The starting design was a nanobody set against a thioredoxin domain-containing protein from the Bacillus cereus group.

Target sequence: MKVMKFYQTPCTPCNMLVDTMSRLGVTADEEYNVKEEKGMEMAGEFGVVKTPVLILLDDTGAEVQRYQGVGQSKVTEIFTKRGLL

Starting nanobody: QVQLVESGGGLVQPGGSLRLSCVDSRSISGEKIDNWYRQAPGKERELVAALFSDGSAGYADSVKGRFTISRDNAKNTVYLQMRDLKPEDTAVYYCNLKLAGTRNGLPWGQGTQVTVSS

Computed backbone of the complex, before any changes:
Amino acid sequence: MKVMKFYQTPCTPCNMLVDTMSRLGVTADEEYNVKEEKGMEMAGEFGVVKTPVLILLDDTGAEVQRYQGVGQSKVTEIFTKRGLL
Amino acid sequence: QVQLVESGGGLVQPGGSLRLSCVDSRSISGEKIDNWYRQAPGKERELVAALFSDGSAGYADSVKGRFTISRDNAKNTVYLQMRDLKPEDTAVYYCNLKLAGTRNGLPWGQGTQVTVSS
């Protein structure tokens, strides 16, 4: 399983997500800045319309879950499924 | 049927400016990404700019600093303001949009030709 994080700079909610993930001791497997060319392309591919978003993929690349927000409960749930918590 | 109509292209000299328009005939509501693509002869279509639902924008490296994407919700129109145009910007330009959580965009329009030539 993999976790993708979509973000941008500047972005107050994105910084809050960084803080939450830091407190939990987790990092995303892939990070995409949507203002940069590759991140813009990936956001289009996954229908990410604003940031931040976490997307959990299975080993086949299929989407299992996504979360648009910064709440610790959902972040914990996603990273627990990923096997980091 | 949703139909996107691009306009505002034309022939312009290097260093010139153009503003492209994209009108969505059915005024789709909801959170979305507005996109501009371009396709030069013999090349694949490439994503040029994206306008996210929070008003932030992303750009291809080749156009960053020269192009600006914006939206006028009252007119249901997305713009691509192009400045300092170069011959390599010559292409047919297409708009598109994607709804939140979907991977499929709307059907492509006819596009608008931009030609940058001395």
């Amino acid at each position: 399983m993999k976790v993708m994080k979509f973000y941008q700079t500047p972005c107050t909610p994105c910084n809050m997500l960084v803080d939450t993930m830091s407190r939990l001791g987790v990092t995303a497997d892939e990070e995409y800045n949507v203002k940069e060319e590759k991140g813009m392309e990936m956001a289009g591919e996954f229908g990410v319309v604003k940031t931040p978003v976490l997307i959990l993929l299975d080993d086949t690349g299929a989407e299992v879950q996504r979360y648009q927000g910064v709440g610790q409960s959902k972040v914990t749930e996603i990273f627990t499924k990923r096997g980091l918590l | 049927q949703v139909q996107l109509v691009e306009s505002g292209g034309g022939l312009v000299q290097p260093g010139g400016s153009l503003r492209l328009s994209c009108v969505d005939s059915r005024s789709i509501s909801g959170e979305k990404i507005d996109n501009w693509y371009r396709q030069a002869p013999g090349k694949e279509r490439e994503l040029v700019a994206a306008l996210f639902s929070d008003g932030s924008a992303g750009y291809a490296d080749s156009v960053k600093g020269r192009f600006t994407i914006s939206r006028d919700n009252a007119k249901n129109t997305v713009y691509l303001q192009m400045r300092d145009l170069k011959p390599e910007d010559t292409a047919v330009y297409y708009c598109n949009l994607k709804l939140a959580g979907t991977r499929n965009g709307l059907p492509w329009g006819q596009g608008t030709q931009v030609t940058v030539s001395s």

Residues are numbered sequentially along each chain, without an antibody numbering scheme. None of these binders was made or assayed, so all structures and effects on binding are predictions.

The nanobody sat across a target helix and the loop after it, G47 to K50. From CDR1, I33 lay against the target's V48 and V49, while E31 formed a salt bridge with its K50. From CDR2, F52 rested on the target's V34, A43 and V49, S53 hydrogen-bonded to the V49 backbone, and D54 and S56 bonded to Q8. CDR3 ran along target residues G44 to V49, and framework residues L47 and A50 met the target's M40. Each round was compared with the incumbent, the best design up to that point.

## Round 1: I33→L

With I33→L in CDR1, the modelled interface improved, giving a new incumbent. Isoleucine had touched the target's V48 and V49, whereas leucine kept only V49. Elsewhere, the target's E36 lost both its salt bridge with binder K64 and its unfavorable closeness to binder D61. Leucine branches farther from the backbone and may have fitted more comfortably, but the contacts offered no clear explanation.

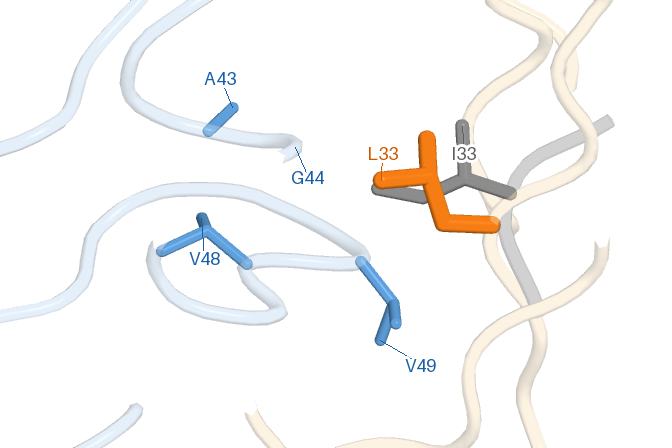
I33→L, with the old side chain in gray, the new one in orange, and target residues A43, G44, V48 and V49 in blue. Throughout, dashed lines are the polar contacts of just the one model drawn; the description keeps to bonds found in a majority of the models.

## Round 2: G58→A

The CDR2 mutation G58→A improved the modelled interface and was carried forward. Glycine had only grazed the target's V34, K35 and M40, but alanine sat firmly against K35 and M40. The backbone of neighboring binder A57 also gained a hydrogen bond to K35. The added methyl probably filled a small gap between methionine and the hydrocarbon part of lysine.

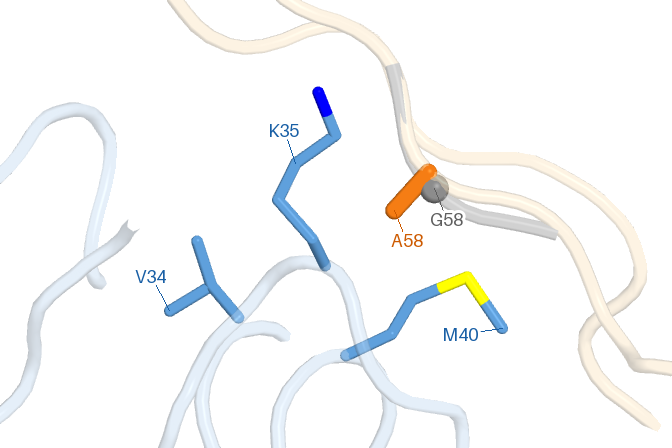
G58→A beside target residues V34, K35 and M40.

## Round 3: A58→Y

After A58→Y, the modelled interface deteriorated, so alanine stayed. Tyrosine kept the target's K35 and M40 and reached E37 too. However, binder D54 lost its hydrogen bond to Q8, D61 lost its backbone bond to E37, and F52 left A43 while gaining M40. The ring was probably too big for a space that suited a methyl.

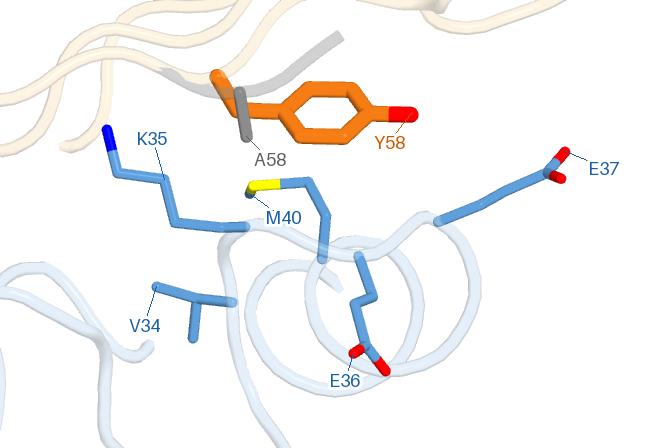
A58→Y with target residues V34, K35, E36, E37 and M40.

## Round 4: A57→Y

A57→Y in CDR2 left the modelled interface about the same and was not kept. Both residues bonded to the target's K35 through their backbone, an interaction that needs no particular side chain. The ring found no partner, although binder K98 picked up a contact with target G47.

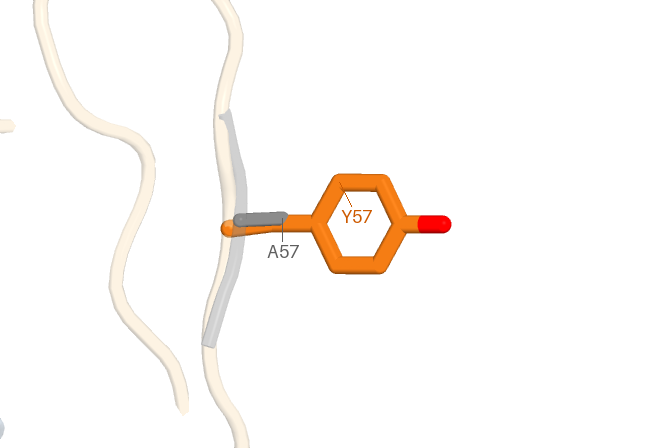
A57→Y, with no target residue near enough to draw.

## Round 5: L99→F

In CDR3, L99→F made no appreciable difference to the modelled interface, and the incumbent stood. Phenylalanine, like leucine, only brushed the target's G47 and V49. A larger hydrophobic group generally helps only where it has a surface to cover.

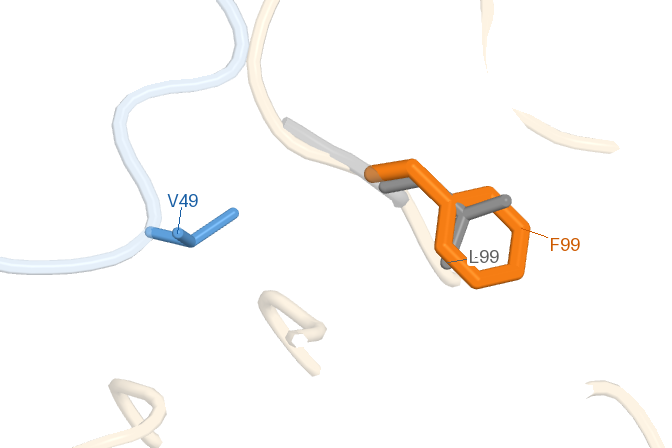
L99→F near target residue V49.

## Round 6: S56→D

The modelled interface deteriorated sharply with S56→D in CDR2, and serine was retained. Its hydrogen bond to the target's Q8 disappeared, and aspartate made only glancing contact with Q8 and K35. No salt bridge formed despite the nearby lysine. The carboxylate may have paid the cost of shedding water without gaining a partner.

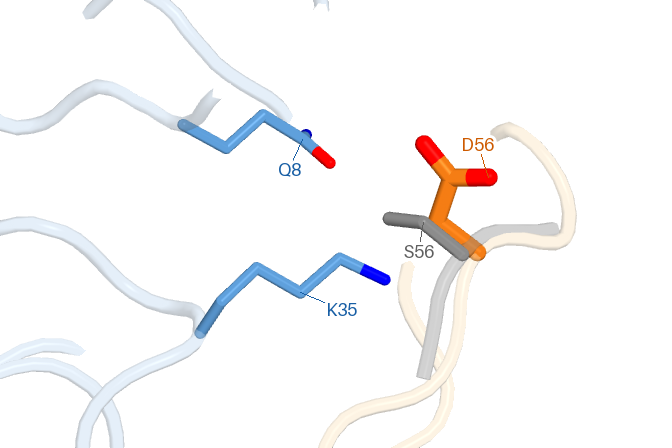
S56→D beside target residues Q8 and K35.

## Round 7: S56→T and K98→I

Together, S56→T in CDR2 and K98→I in CDR3 improved the modelled interface, and both entered the incumbent. Threonine preserved the hydrogen bond to the target's Q8 and added close contact with Q8 and K35. Isoleucine gave up lysine's bond to the target's G44 backbone but still lay against that residue. Glycine leaves a flat patch on a helix, which a nonpolar side chain can cover well.

Elsewhere, binder L33 gained contact with target A43, while binder A50 left M40 and A57 lost its bond to K35. This round alone could not divide the credit between the mutations.

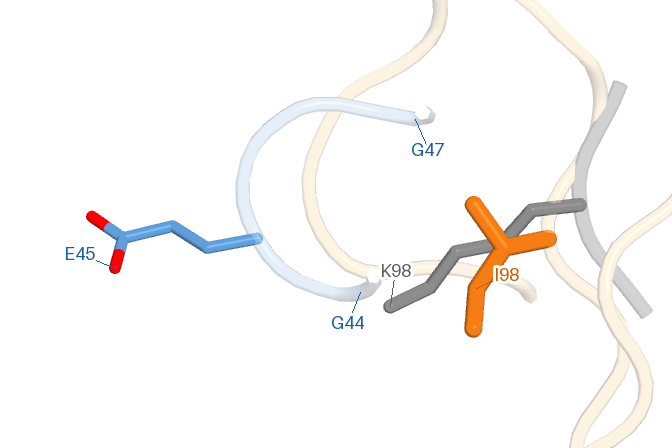
K98→I with target residues G44, E45 and G47.

## Round 8: A100→P

A100→P in CDR3 had little effect on the modelled interface and was set aside. Proline leaned on the target's V49 just as alanine had. The loop apparently tolerated the more rigid backbone without profiting from it.

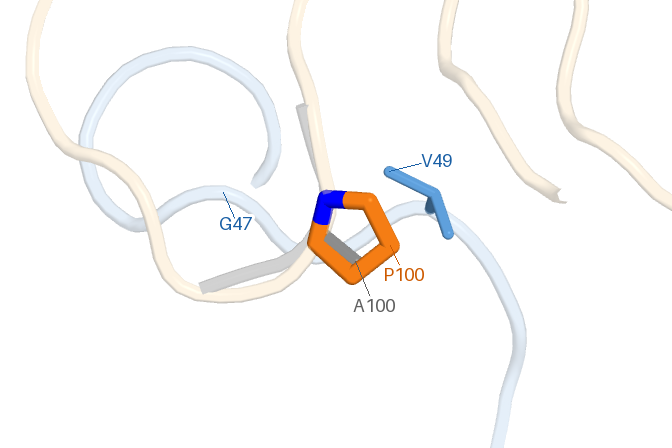
A100→P next to target residues G47 and V49.

## Round 9: N104→G

With N104→G in CDR3, the modelled interface held level, and the incumbent remained. Asparagine had skimmed the target's G44 and E45, while glycine made a backbone-to-backbone hydrogen bond with E45. Glycine's greater flexibility may have offset whatever that bond offered.

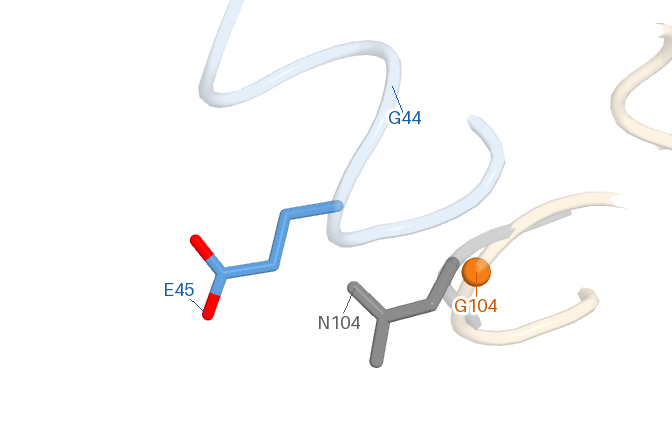
N104→G beside target residues G44 and E45.

## Round 10: R103→N

R103→N in CDR3 caused the modelled interface to deteriorate, so it was dropped. Arginine had hydrogen-bonded to the target's E45 backbone and lain against F46, whereas asparagine hardly reached E45. Binder L33 also lost A43, and D61 lost its bond to E37. The shorter side chain probably could not supply both a hydrogen-bond donor and a surface for the aromatic ring.

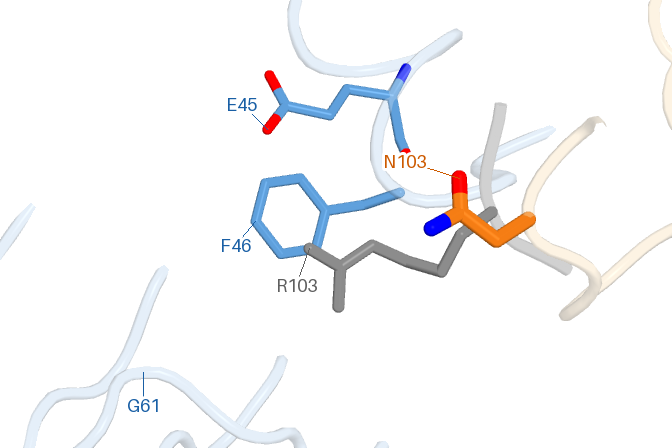
R103→N with target residues E45, F46 and G61.

## Round 11: K32→Y and N104→G

Pairing K32→Y in CDR1 with N104→G left the modelled interface essentially unchanged, and neither was adopted. Tyrosine stayed as marginal to the target's V49 as lysine had been. This time glycine only skirted G44 and E45, so its hydrogen bond from round 9 did not appear dependable.

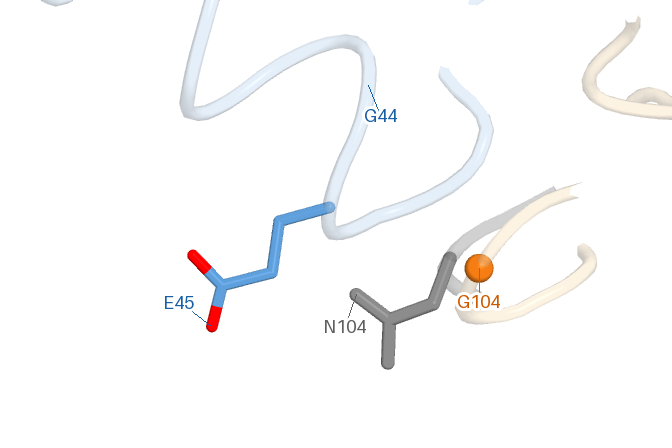
N104→G, one of the paired mutations, near target residues G44 and E45.

## Round 12: K32→Y

On its own, K32→Y again left the modelled interface where it was, and lysine stayed. Either side chain had only faint contact with the target's V49. With round 9, this suggested that the previous pair had not concealed a gain cancelled by a loss.

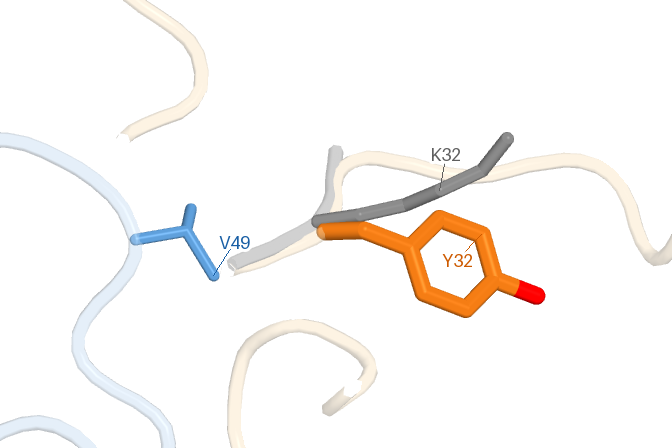
K32→Y near target residue V49.

## Round 13: T102→V

The modelled interface was much the same after T102→V in CDR3, which was not carried forward. Valine has threonine's shape without its hydroxyl. The backbone hydrogen bond with the target's G47 faded to a slight touch, and binder D54 left K50, while R103 gained contact with E45. These shifts may have balanced out.

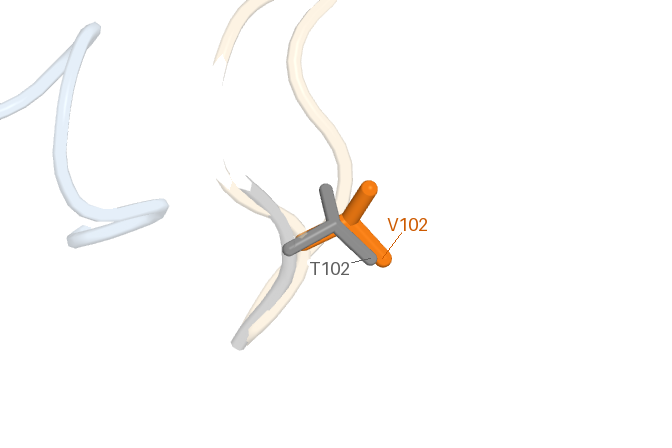
T102→V, with no target residue close enough to be shown.

## Round 14: K32→R and A58→G

Combining K32→R with A58→G made the modelled interface deteriorate steeply, and the incumbent stood. Arginine, like lysine, scarcely met the target's V49. Glycine loosened the contact with target K35 and M40, and binder L33 and D54 lost their contacts with A43 and K50, respectively. Round 2 made the missing methyl the likelier cause, though K32→R was never tried alone.

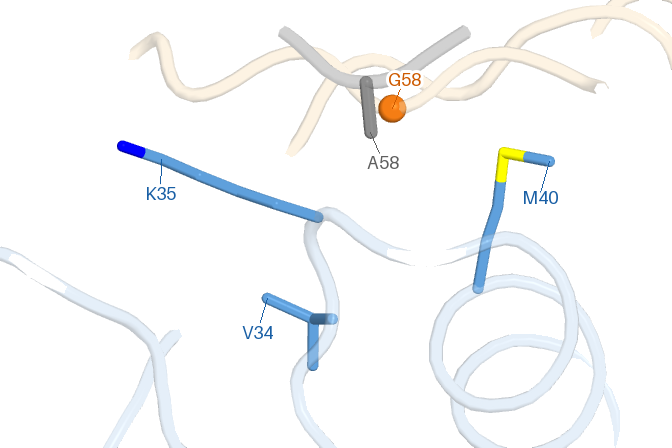
A58→G beside target residues V34, K35 and M40.

## Round 15: L33→F

L33→F brought a large deterioration in the modelled interface, so leucine remained. Phenylalanine kept the target's V49 but touched G44 in place of A43. Binder L47 lost E41 and D54 lost K50, and new contacts, including a salt bridge from binder R103 to target E63, did not compensate. The rigid ring was probably too bulky here and shifted the surrounding fit.

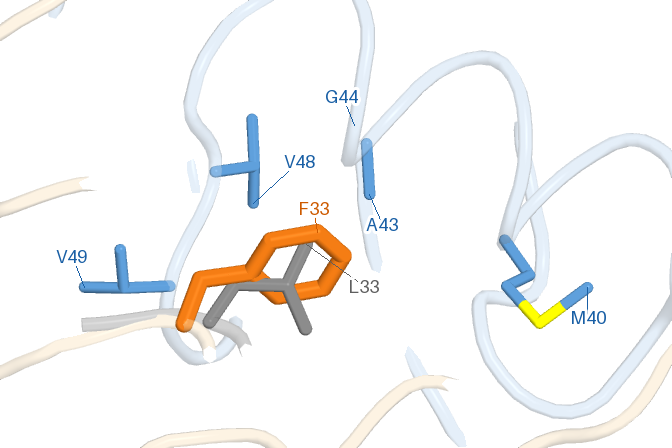
L33→F among target residues M40, A43, G44, V48 and V49.

## Round 16: G101→V and R103→W

With G101→V and R103→W in CDR3, the modelled interface deteriorated markedly, and both were discarded. Neither new residue held any consistent contact with the target. G101's backbone bond with G47 was gone, as was R103's hold on E45 and F46, and binder L33, L47 and S53 lost contacts too. Valine may have disfavored a backbone shape open to glycine, or tryptophan may not have fitted, but their effects could not be separated.

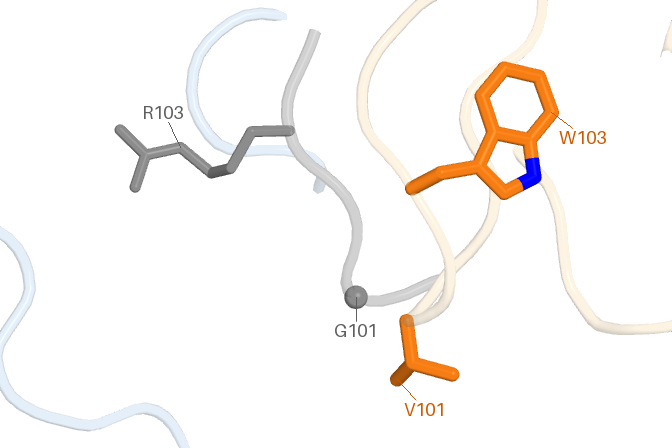
G101→V and R103→W, with the old binder laid onto the new pose and no target residue near enough to draw.

## Round 17: T56→S

Reverting with T56→S made no clear difference to the modelled interface, and threonine was kept. Serine preserved the hydrogen bond to the target's Q8 but lost the snug contact with Q8 and K35, while binder A57 regained its backbone bond to K35. The hydroxyl therefore seemed to matter more than the methyl, pointing to K98→I as the main source of the gain in round 7.

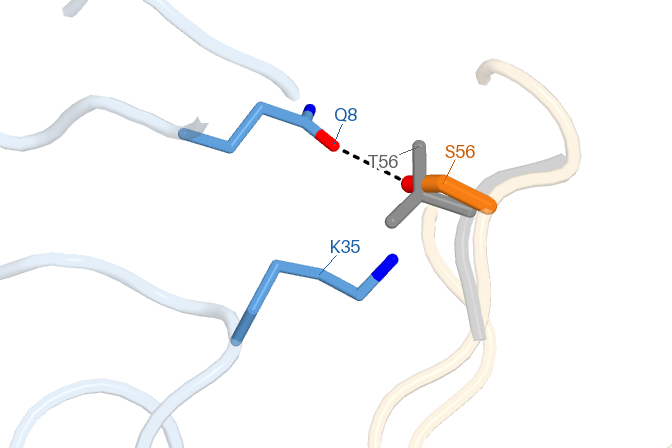
T56→S beside target residues Q8 and K35.

## Round 18: F52→Y

F52→Y in CDR2 improved the modelled interface and became the incumbent. The ring kept its contacts with the target's V34, A43 and V49, and the new hydroxyl hydrogen-bonded to the V34 backbone. Binder D54 lost contact with K50. Tyrosine probably helped by satisfying a polar backbone group at the edge of a hydrophobic patch without disturbing the ring's fit.

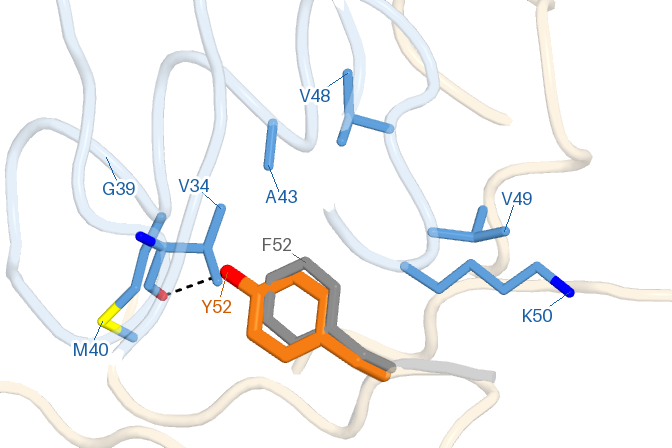
F52→Y among target residues V34, G39, M40, A43, V48, V49 and K50.

## What the target wants from a binder

The best design overall came from round 18 and carried I33→L, F52→Y, S56→T, G58→A and K98→I. Its modelled interface was far better than the starting one and was predicted with confidence.

Final nanobody: QVQLVESGGGLVQPGGSLRLSCVDSRSISGEKLDNWYRQAPGKERELVAALYSDGTAAYADSVKGRFTISRDNAKNTVYLQMRDLKPEDTAVYYCNLILAGTRNGLPWGQGTQVTVSS

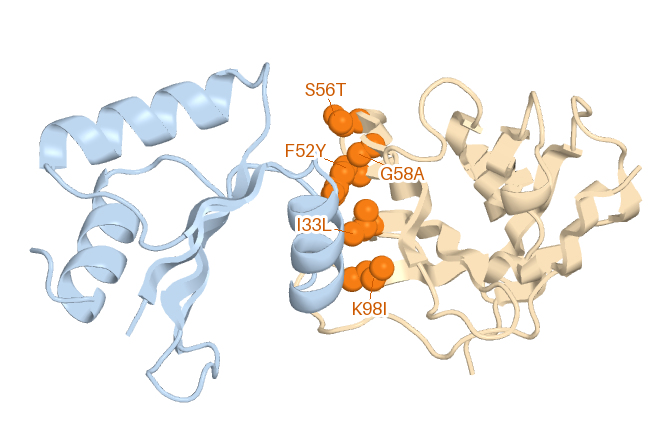
The final complex, with the target in pale blue, the binder in pale orange, and side chains that differ from the start as orange spheres.

The predictions favor closely sized nonpolar side chains over the target's V34, M40, A43, G44 and V49. On the binder, that means leucine at 33, tyrosine at 52 with its bond to the V34 backbone, alanine at 58 against K35 and M40, and probably isoleucine at 98 over G44.

Around this core, they favor a small hydroxyl side chain at binder position 56 for the target's Q8, and arginine at 103 for E45 and F46. Binder S53 and G101 bonded to the backbone of the target's loop and seem worth preserving, although S53 was never varied and G101 never alone. The salt bridge from binder E31 to target K50 also persisted, untested by mutation.

The predictions argue against aromatic rings at binder positions 33 and 58, glycine at 58, aspartate at 56, asparagine at 103, and the combination of valine at 101 with tryptophan at 103. The single substitutions at 32, 57, 99, 100, 102 and 104 changed little. Added bulk was favored only where it appeared to fill a gap or supply a hydrogen bond while leaving the core contacts in place.